Design review of a minibinder against Streptococcus Aquaporin Z

Target sequence: MKEFLMEKIQTSQPYTNAELAWLLENIGHPVPAIRDELVYASFCHIFLEGLVTREQAQSLLQFSQETSPLSLESSTLK

Starting binder, 71 residues: MSAFEKLKEEVKTTNEVKMLTLLNISSAIFPFASKKMRKRIKRDFRRAVNKNLKDKKIKRKMKRLQRKIMQ

Folding the sequences together gives this model.
Amino acid sequence: MKEFLMEKIQTSQPYTNAELAWLLENIGHPVPAIRDELVYASFCHIFLEGLVTREQAQSLLQFSQETSPLSLESSTLK
Amino acid sequence: MSAFEKLKEEVKTTNEVKMLTLLNISSAIFPFASKKMRKRIKRDFRRAVNKNLKDKKIKRKMKRLQRKIMQ
Repeated sequence: MKEFLMEKIQTSQPYTNAELAWLLENIGHPVPAIRDELVYASFCHIFLEGLVTREQAQSLLQFSQETSPLSLESSTLK
Repeated sequence: MSAFEKLKEEVKTTNEVKMLTLLNISSAIFPFASKKMRKRIKRDFRRAVNKNLKDKKIKRKMKRLQRKIMQ
């Protein structure tokens, strides 16, 4: 998945739910090249170029709030 | 109700939902990021909001929330 997504960021192809789930699972990855240059960069690419549906964006919003052990609602967004 | 949850109820357009989602994801990454990366995250979000959103009230709230959570 990692190697595939490293190549995909150079395209304008829509992202699948499985690809989005992998990116979400790796938000806290200890390797900066993965966390910053793959995961963060992929989400910027996605939302600036519209590579997900509105429904996918809403699901990402809900999923990131509910499943992150570093949940922003309880520690950061108050 | 938190400022984030209030804004979540106010967003209506697809682009507004996308920018709020980007904010949430960026803020999850922000604590792990280097100083350089934190500056990039802040700049990227401000530029994305200005480029993609039209409602001035929503833009202002997005930027204010971003500043609050990314100190």

The site is a mostly helical face of the target. The binder's second helix lies across target Ile27, Phe43, Cys44, Phe47, Leu60 and Leu61, with Phe32 at its end meeting target Gly28 and Arg35. Its first helix sits against target Leu61 and Gln65, while its third covers target Tyr40 and forms a salt bridge with target Glu37. All structures and binding outcomes here are computer predictions, with nothing measured at the bench. Each mutant is built on, and compared with, the current lead, initially the starting binder.

Mutant 1. Introduce Glu5Arg and Phe32Tyr, and what you get is essentially no shift in predicted binding. Position 5 has no stable contact with either charge. Tyr32 rests on target Gly28 and Arg35 as Phe32 does and keeps the backbone hydrogen bond to Arg35, so the added hydroxyl appears to bring nothing. Neither substitution is kept.

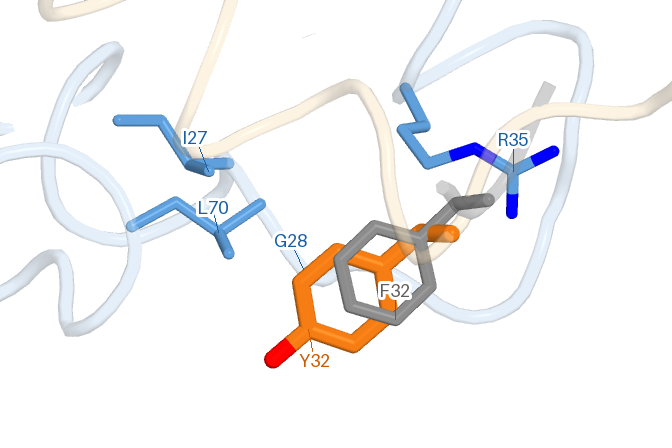
Phe32Tyr is shown with target Ile27, Gly28, Arg35 and Leu70, with the old side chain gray, the new one orange and target residues blue. Each close-up shows one of several predicted models, with close polar atoms joined by dashes; the text counts only contacts that most of the models share.

Mutant 2. Once Ala33Trp is in the sequence, affinity is predicted to be far lower. Ala33, in a binder loop, only grazes target Arg35, and with tryptophan there the complex cannot be modelled reliably. The indole may be too bulky for this turn, though no contacts are available to test that idea. Ala33 stays.

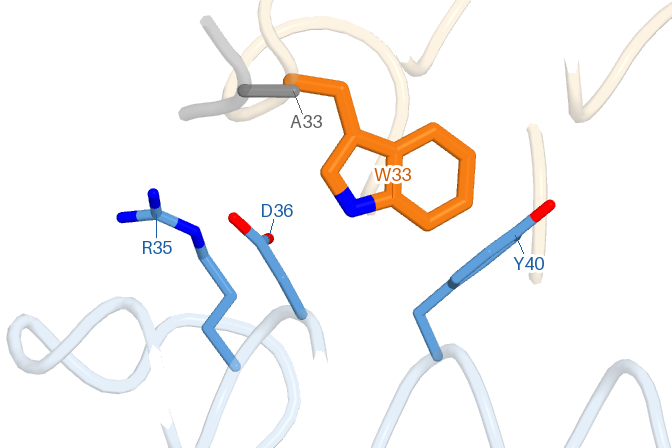
Ala33Trp is shown with target Arg35, Asp36 and Tyr40.

Mutant 3. Introducing Leu20Gln and Ile25Phe lowers predicted affinity. Gln20 still lies against target Leu61, now offering a polar amide to a hydrophobic partner. Phe25 extends beyond target Phe43 and Phe47 to Leu24, Ile27, Leu60 and Ser64. However, the binder shifts, Phe4 leaves target Leu61 and Gln65, and Lys8 stops packing on target Leu61. The larger ring may lever the first helix away, but either substitution could be responsible. Both are dropped.

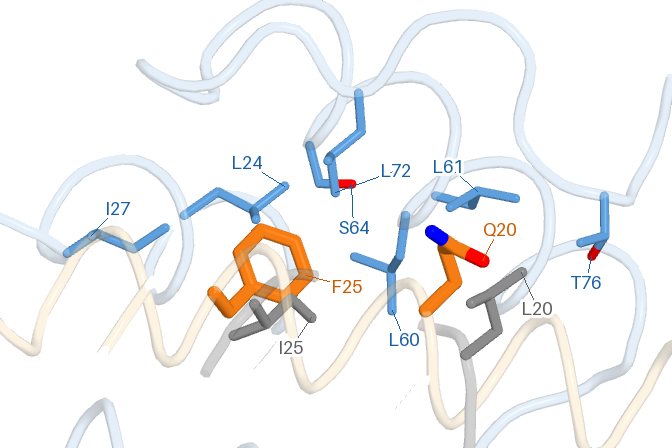
Ile25Phe and Leu20Gln are shown with target Leu24, Ile27, Leu60, Leu61 and Ser64.

Mutant 4. The binder carrying Asn24Gln and Ala28Gln is predicted to outperform the current lead. Asn24 touches target Leu61 and hydrogen-bonds to Ser64; the longer Gln24 lies along target Leu61, Ser64 and Gln65 and bonds to the Ser64 backbone. Gln28 trades alanine's contact with target Ile27 for its own bond to that backbone. Elsewhere, binder Lys18 gains a bond to the target Val52 backbone. Long amides seem to suit this polar edge, and the pair enters the lead together.

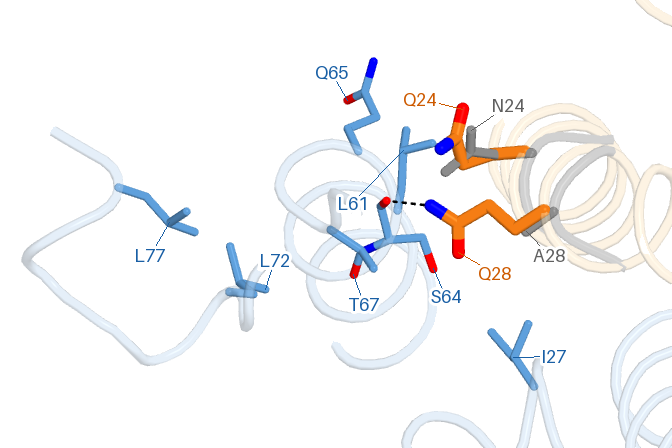
Asn24Gln and Ala28Gln are shown with target Ile27, Leu61, Ser64, Gln65 and Thr67.

Mutant 5. Introduce Lys18Arg and Gln28Ala, and the predicted result is a decline in binding. Arg18 stays against target Phe47 but lacks lysine's bond to the target Val52 backbone. Ala28 returns to target Ile27 and cannot bond to target Ser64. Each substitution removes a link to the target's main chain, so either could account for the decline. The lead is unchanged.

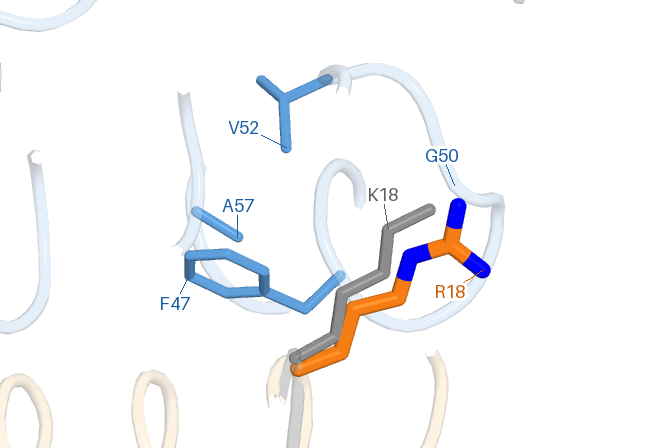
Lys18Arg is shown with target Phe47, Gly50, Val52 and Ala57.

Mutant 6. With Gln24Ala and Ile25Asn in the sequence, affinity is expected to be lower. Ala24 scarcely reaches target Leu61 and Ser64. Asn25 keeps target Phe43 and bonds to Ser64 but leaves Phe47. Binder Lys18 and Gln28 lose their bonds to the target backbone, although Gln28 finds target Thr67. The new polar contacts apparently do not repay the lost packing and bonds, and neither substitution is kept.

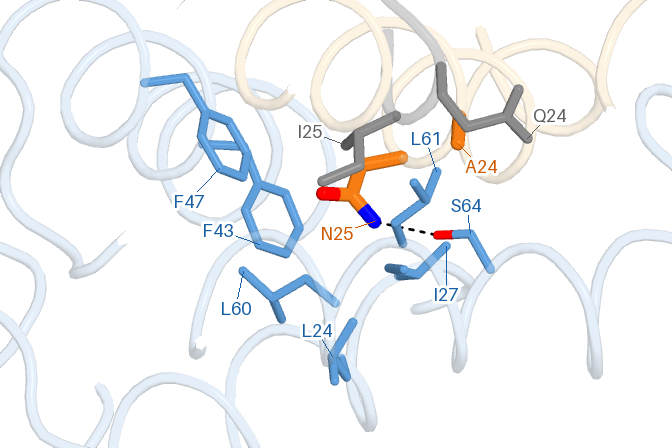
Ile25Asn and Gln24Ala are shown with target Phe43, Phe47, Leu61 and Ser64.

Mutant 7. Introducing Met37Lys sharply lowers predicted affinity. Lys37 retains methionine's contacts with target Asp36 and Tyr40 and adds a salt bridge to target Glu37. Meanwhile, binder Asp44 loses its bond to target Tyr40, Ile29 leaves target Ile27, and Met19 leaves target Phe47. A plausible reading is that an exposed salt bridge is worth less than methionine's nonpolar cover and the neighbouring contacts. Met37 stays.

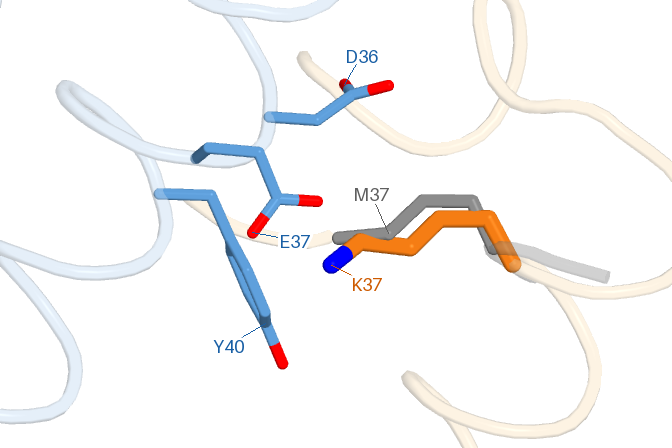
Met37Lys is shown with target Asp36, Glu37 and Tyr40.

Mutant 8. The binder carrying Val17Arg and Asp44Asn is predicted to fall far behind the current lead. Val17 sits against target Ala57 and Gln58, and Asp44 hydrogen-bonds to target Tyr40, but the mutant yields no trustworthy complex for comparison. Arginine might crowd its site, or the neutral amide might accept the tyrosine's bond less well. Both are dropped.

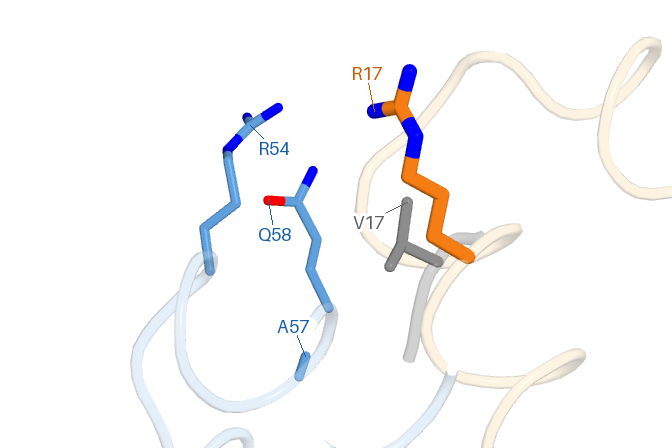
Val17Arg is shown with target Arg54, Ala57 and Gln58.

Mutant 9. Introduce Phe32Met and Ile69Glu, and what you get is an improvement in predicted binding. Met32 keeps phenylalanine's packing on target Gly28 and Arg35 and the backbone bond to Arg35. Position 69, in the fourth helix, has no lasting target contact before or after. Binder Ile25 gains target Ile27, while Gln24 stops packing on target Ser64. Flexible methionine may let the helix settle, but these small changes do not clearly explain the gain. Both substitutions join the lead.

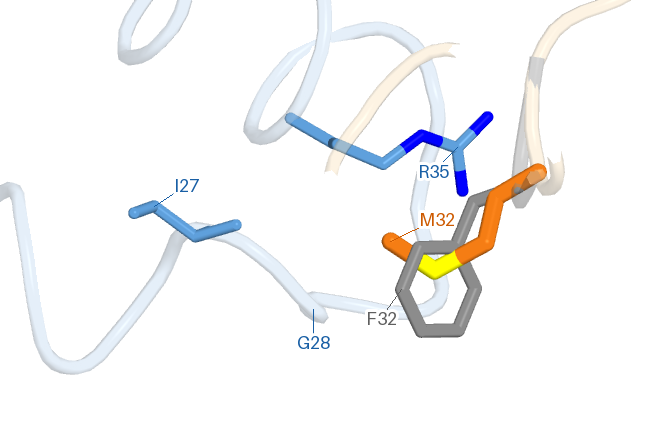
Phe32Met is shown with target Ile27, Gly28 and Arg35.

Mutant 10. Once Lys18Val is in the sequence, predicted affinity is lower. Valine still touches target Phe47, but its short, nonpolar side chain cannot make lysine's hydrogen bond to the target Val52 backbone. Arg18 lacked that bond too, and this single substitution strengthens the inference that it matters. The lead is unchanged.

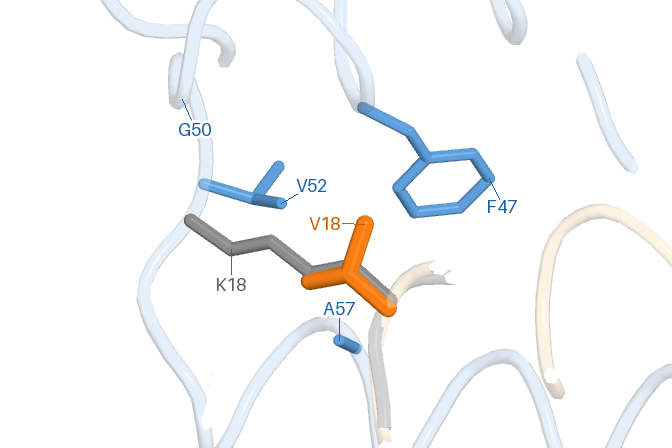
Lys18Val is shown with target Phe47, Gly50, Val52 and Ala57.

Mutant 11. Introducing Glu5Tyr and Ile41Thr greatly lowers predicted affinity. In the current lead Glu5 bonds to target Gln65, which Tyr5 only brushes. Thr41 still meets target Tyr40, with less nonpolar surface than isoleucine. Binder Ser26 gains a bond to that tyrosine, but Asp44 loses its own, and Phe4 leaves target Leu61. Both flanks of the interface are disturbed, so the cause cannot be assigned. Neither substitution is kept.

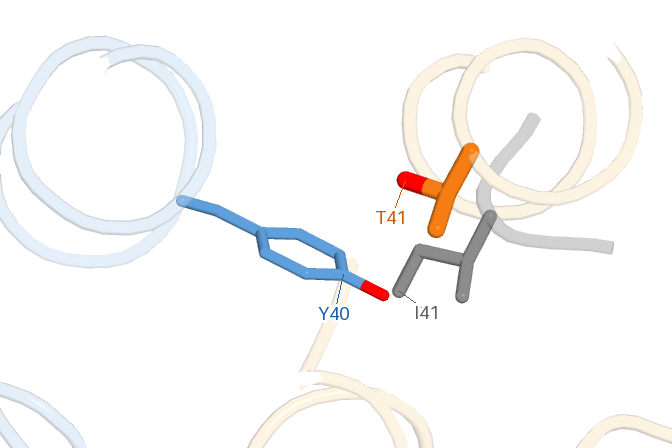
Ile41Thr is shown with target Tyr40.

Mutant 12. The binder carrying Phe4Tyr and Ala33Val is predicted to underperform the current lead by a wide margin. Tyr4 keeps target Leu61 and adds Gln65, Val33 presses more closely on target Arg35, and binder Ile25 loses target Ile27. These contacts hardly explain so large a fall. Together with Ala33Trp, the result suggests that the loop tolerates little bulk, though Tyr4 may contribute. Both are dropped.

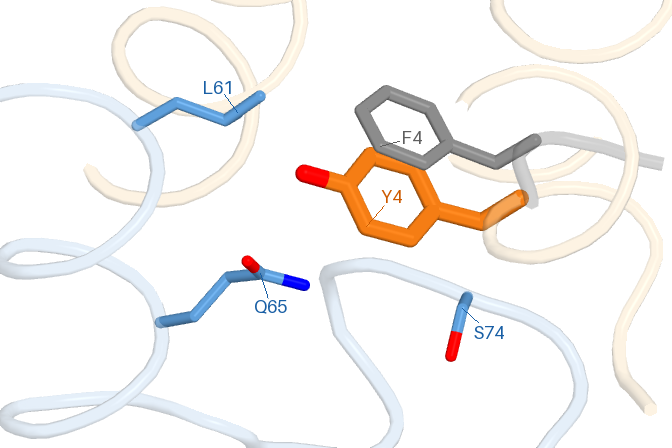
Phe4Tyr is shown with target Leu61, Gln65 and Ser74.

Mutant 13. Introduce Lys18Tyr, and the prediction is a large improvement in binding. Tyrosine preserves lysine's contact with target Phe47 and its bond to the Val52 backbone, while also packing against target Gly50, Val52 and Ala57. The ring appears to fill this recess while the hydroxyl supplies the bond. Binder Val17 loses its contacts, but Leu22 gains target Phe43 and Gln28 engages target Ser64 and Ser68 more fully. This mutant becomes the current lead.

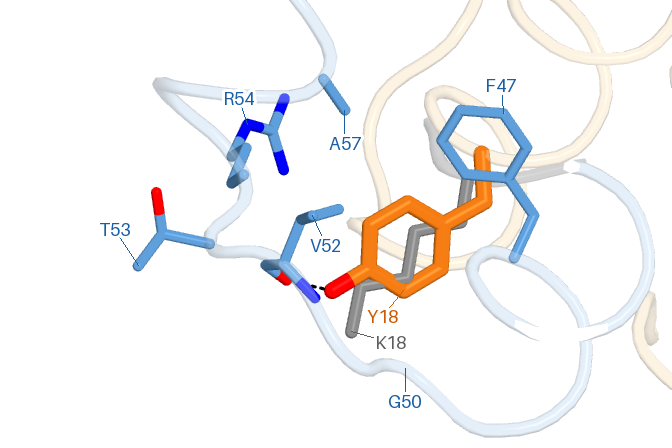
Lys18Tyr is shown with target Phe47, Gly50, Val52, Thr53, Arg54 and Ala57.

Mutant 14. With Phe4Asn and Leu22Phe in the sequence, affinity is expected to be lower. Phe22 adds target Tyr40 to leucine's partners, Phe43, Cys44 and Phe47. Asn4, however, gives up phenylalanine's hold on target Leu61 and Gln65, and binder Glu5 and Lys8 lose their bonds to Gln65. A loosened first helix is the likelier cause, although Phe22 is not tested alone. The lead is unchanged.

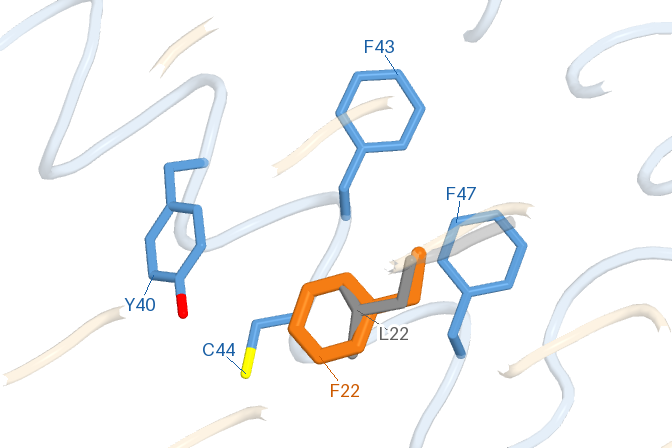
Leu22Phe is shown with target Tyr40, Phe43, Cys44 and Phe47.

Mutant 15. Introducing Leu22Trp and Asn52Val leaves predicted affinity about the same. Trp22 keeps target Cys44 and Phe47 and exchanges Phe43 for Leu48, while binder Met19 leaves target Phe47. Position 52 only skims target Leu48 with either side chain. The indole seems to redistribute packing without improving it, and neither substitution is kept.

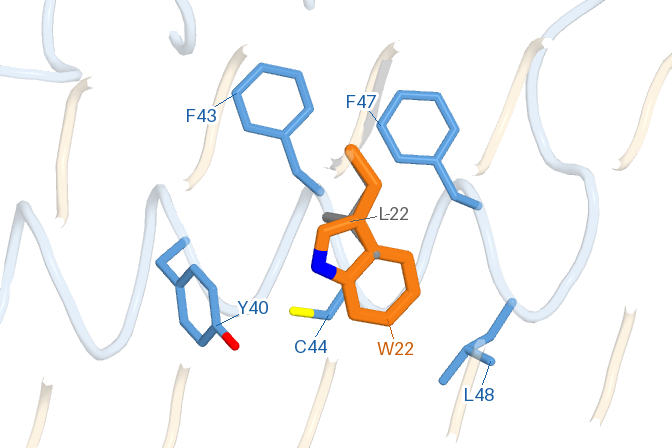
Leu22Trp is shown with target Tyr40, Phe43, Cys44, Phe47 and Leu48.

Mutant 16. The binder carrying Phe4Trp and Ile41Phe is predicted to bind far more weakly than the current lead. Trp4 leaves target Leu61 and only grazes Gln65, while Phe41 meets target Tyr40 as isoleucine does. Binder Glu5 loses its bond to target Gln65, Gln28 loses a bond to target Ser64, and Thr14 leaves target Arg54. One or both larger rings may fit poorly, and both are dropped.

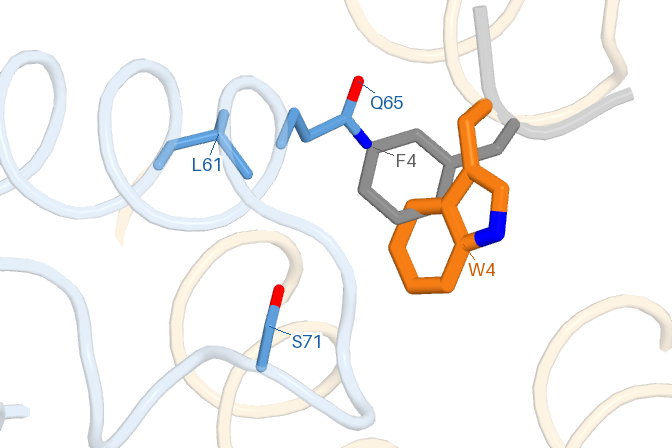
Phe4Trp is shown with target Leu61, Gln65 and Ser71.

Mutant 17. Introduce Ala48Met, and what you get is no real shift in predicted binding. Alanine is barely within reach of target Leu48, whereas methionine lies against target Cys44, Phe47 and Leu48. In exchange, binder Met19 leaves target Phe47 and Leu22 leaves target Cys44. The new side chain apparently takes over surface that was already covered. Ala48 stays.

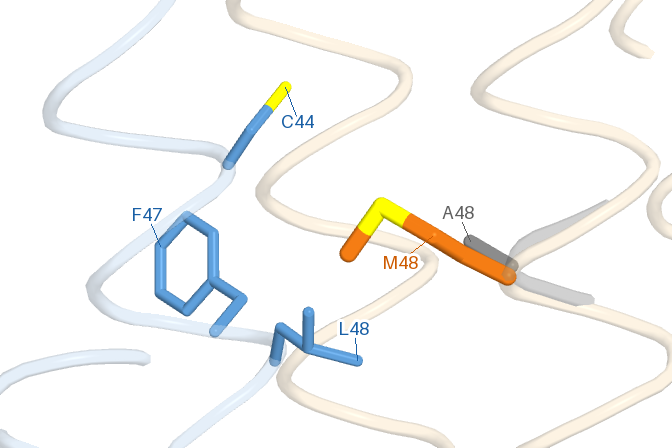
Ala48Met is shown with target Cys44, Phe47 and Leu48.

Mutant 18. Once Ile25Leu is in the sequence, predicted affinity is roughly unchanged. Leucine meets the same target residues, Ile27, Phe43 and Phe47, and the bond to the target Ser64 backbone passes from binder Gln28 to Gln24. This hydrophobic patch seems to accept either isomer. Ile25 is retained.

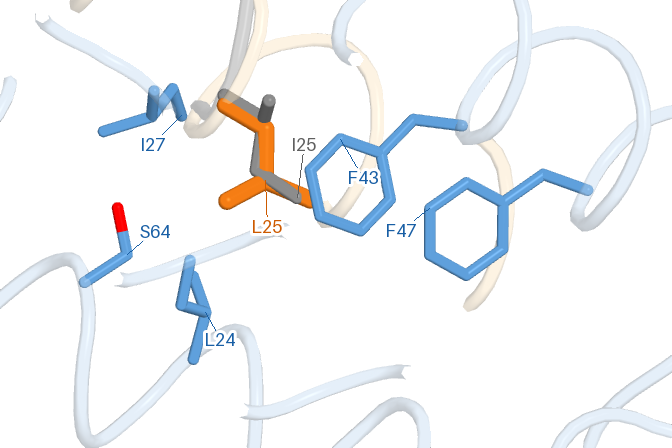
Ile25Leu is shown with target Leu24, Ile27, Phe43, Phe47 and Ser64.

Mutant 19. Introducing Thr14Trp and Tyr18Met sharply lowers predicted affinity. Trp14 spreads from threonine's partner, target Arg54, onto Val52 and Thr53. Met18 keeps target Phe47 and Val52 but loses Gly50, Ala57 and the backbone bond. Binder Phe4 also disengages, and Lys12 loses its backbone bond to target Arg54. Removing tyrosine probably costs much of this, though Trp14 may share the blame. Neither is kept.

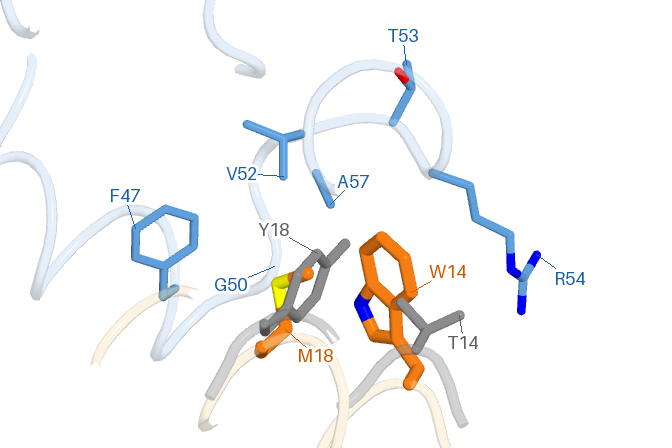
Tyr18Met and Thr14Trp are shown with target Phe47, Gly50, Val52, Arg54 and Ala57.

The best design overall is mutant 13, which carries Lys18Tyr, Asn24Gln, Ala28Gln, Phe32Met and Ile69Glu. Its interface is modelled with confidence, and it is predicted to bind far better than the starting binder.

Final sequence: MSAFEKLKEEVKTTNEVYMLTLLQISSQIFPMASKKMRKRIKRDFRRAVNKNLKDKKIKRKMKRLQRKEMQ

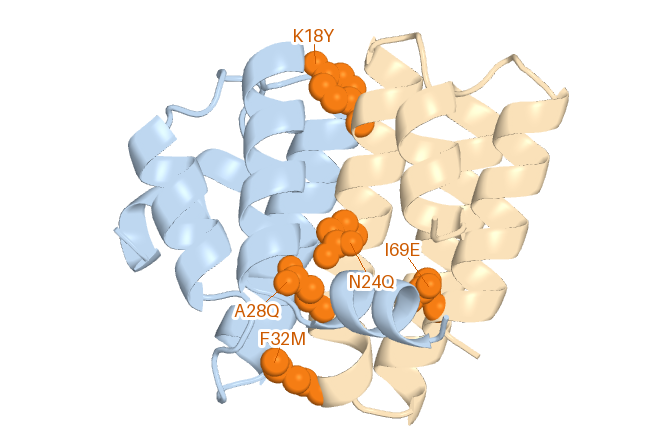
The whole final complex is shown with the target pale blue, the binder pale orange and the side chains that differ from the start as orange spheres.

For this target, the predictions favor a helix that covers the hydrophobic surface and hydrogen-bonds to the backbone at its edges. The clearest preference is tyrosine at binder position 18, which packs beside target Phe47 and bonds to the Val52 backbone; every variant lacking that bond at this position fares worse than its parent. Binder Leu20, Thr21, Leu22 and Ile25 cover the centre, with isoleucine or leucine suiting position 25. Glutamines at binder positions 24 and 28 are favored as a pair around target Ser64, as is Met32 together with Glu69.

On the flanks, the predictions favor keeping binder Phe4 against target Leu61, and Met37, Ile41 and Asp44 around target Tyr40, although only Met37 is tested alone. They argue against bulk at binder position 33 and lysine at 37, and show no benefit from larger side chains at 22 or 48. A new contact is worth pursuing chiefly when the surrounding packing and hydrogen bonds survive it.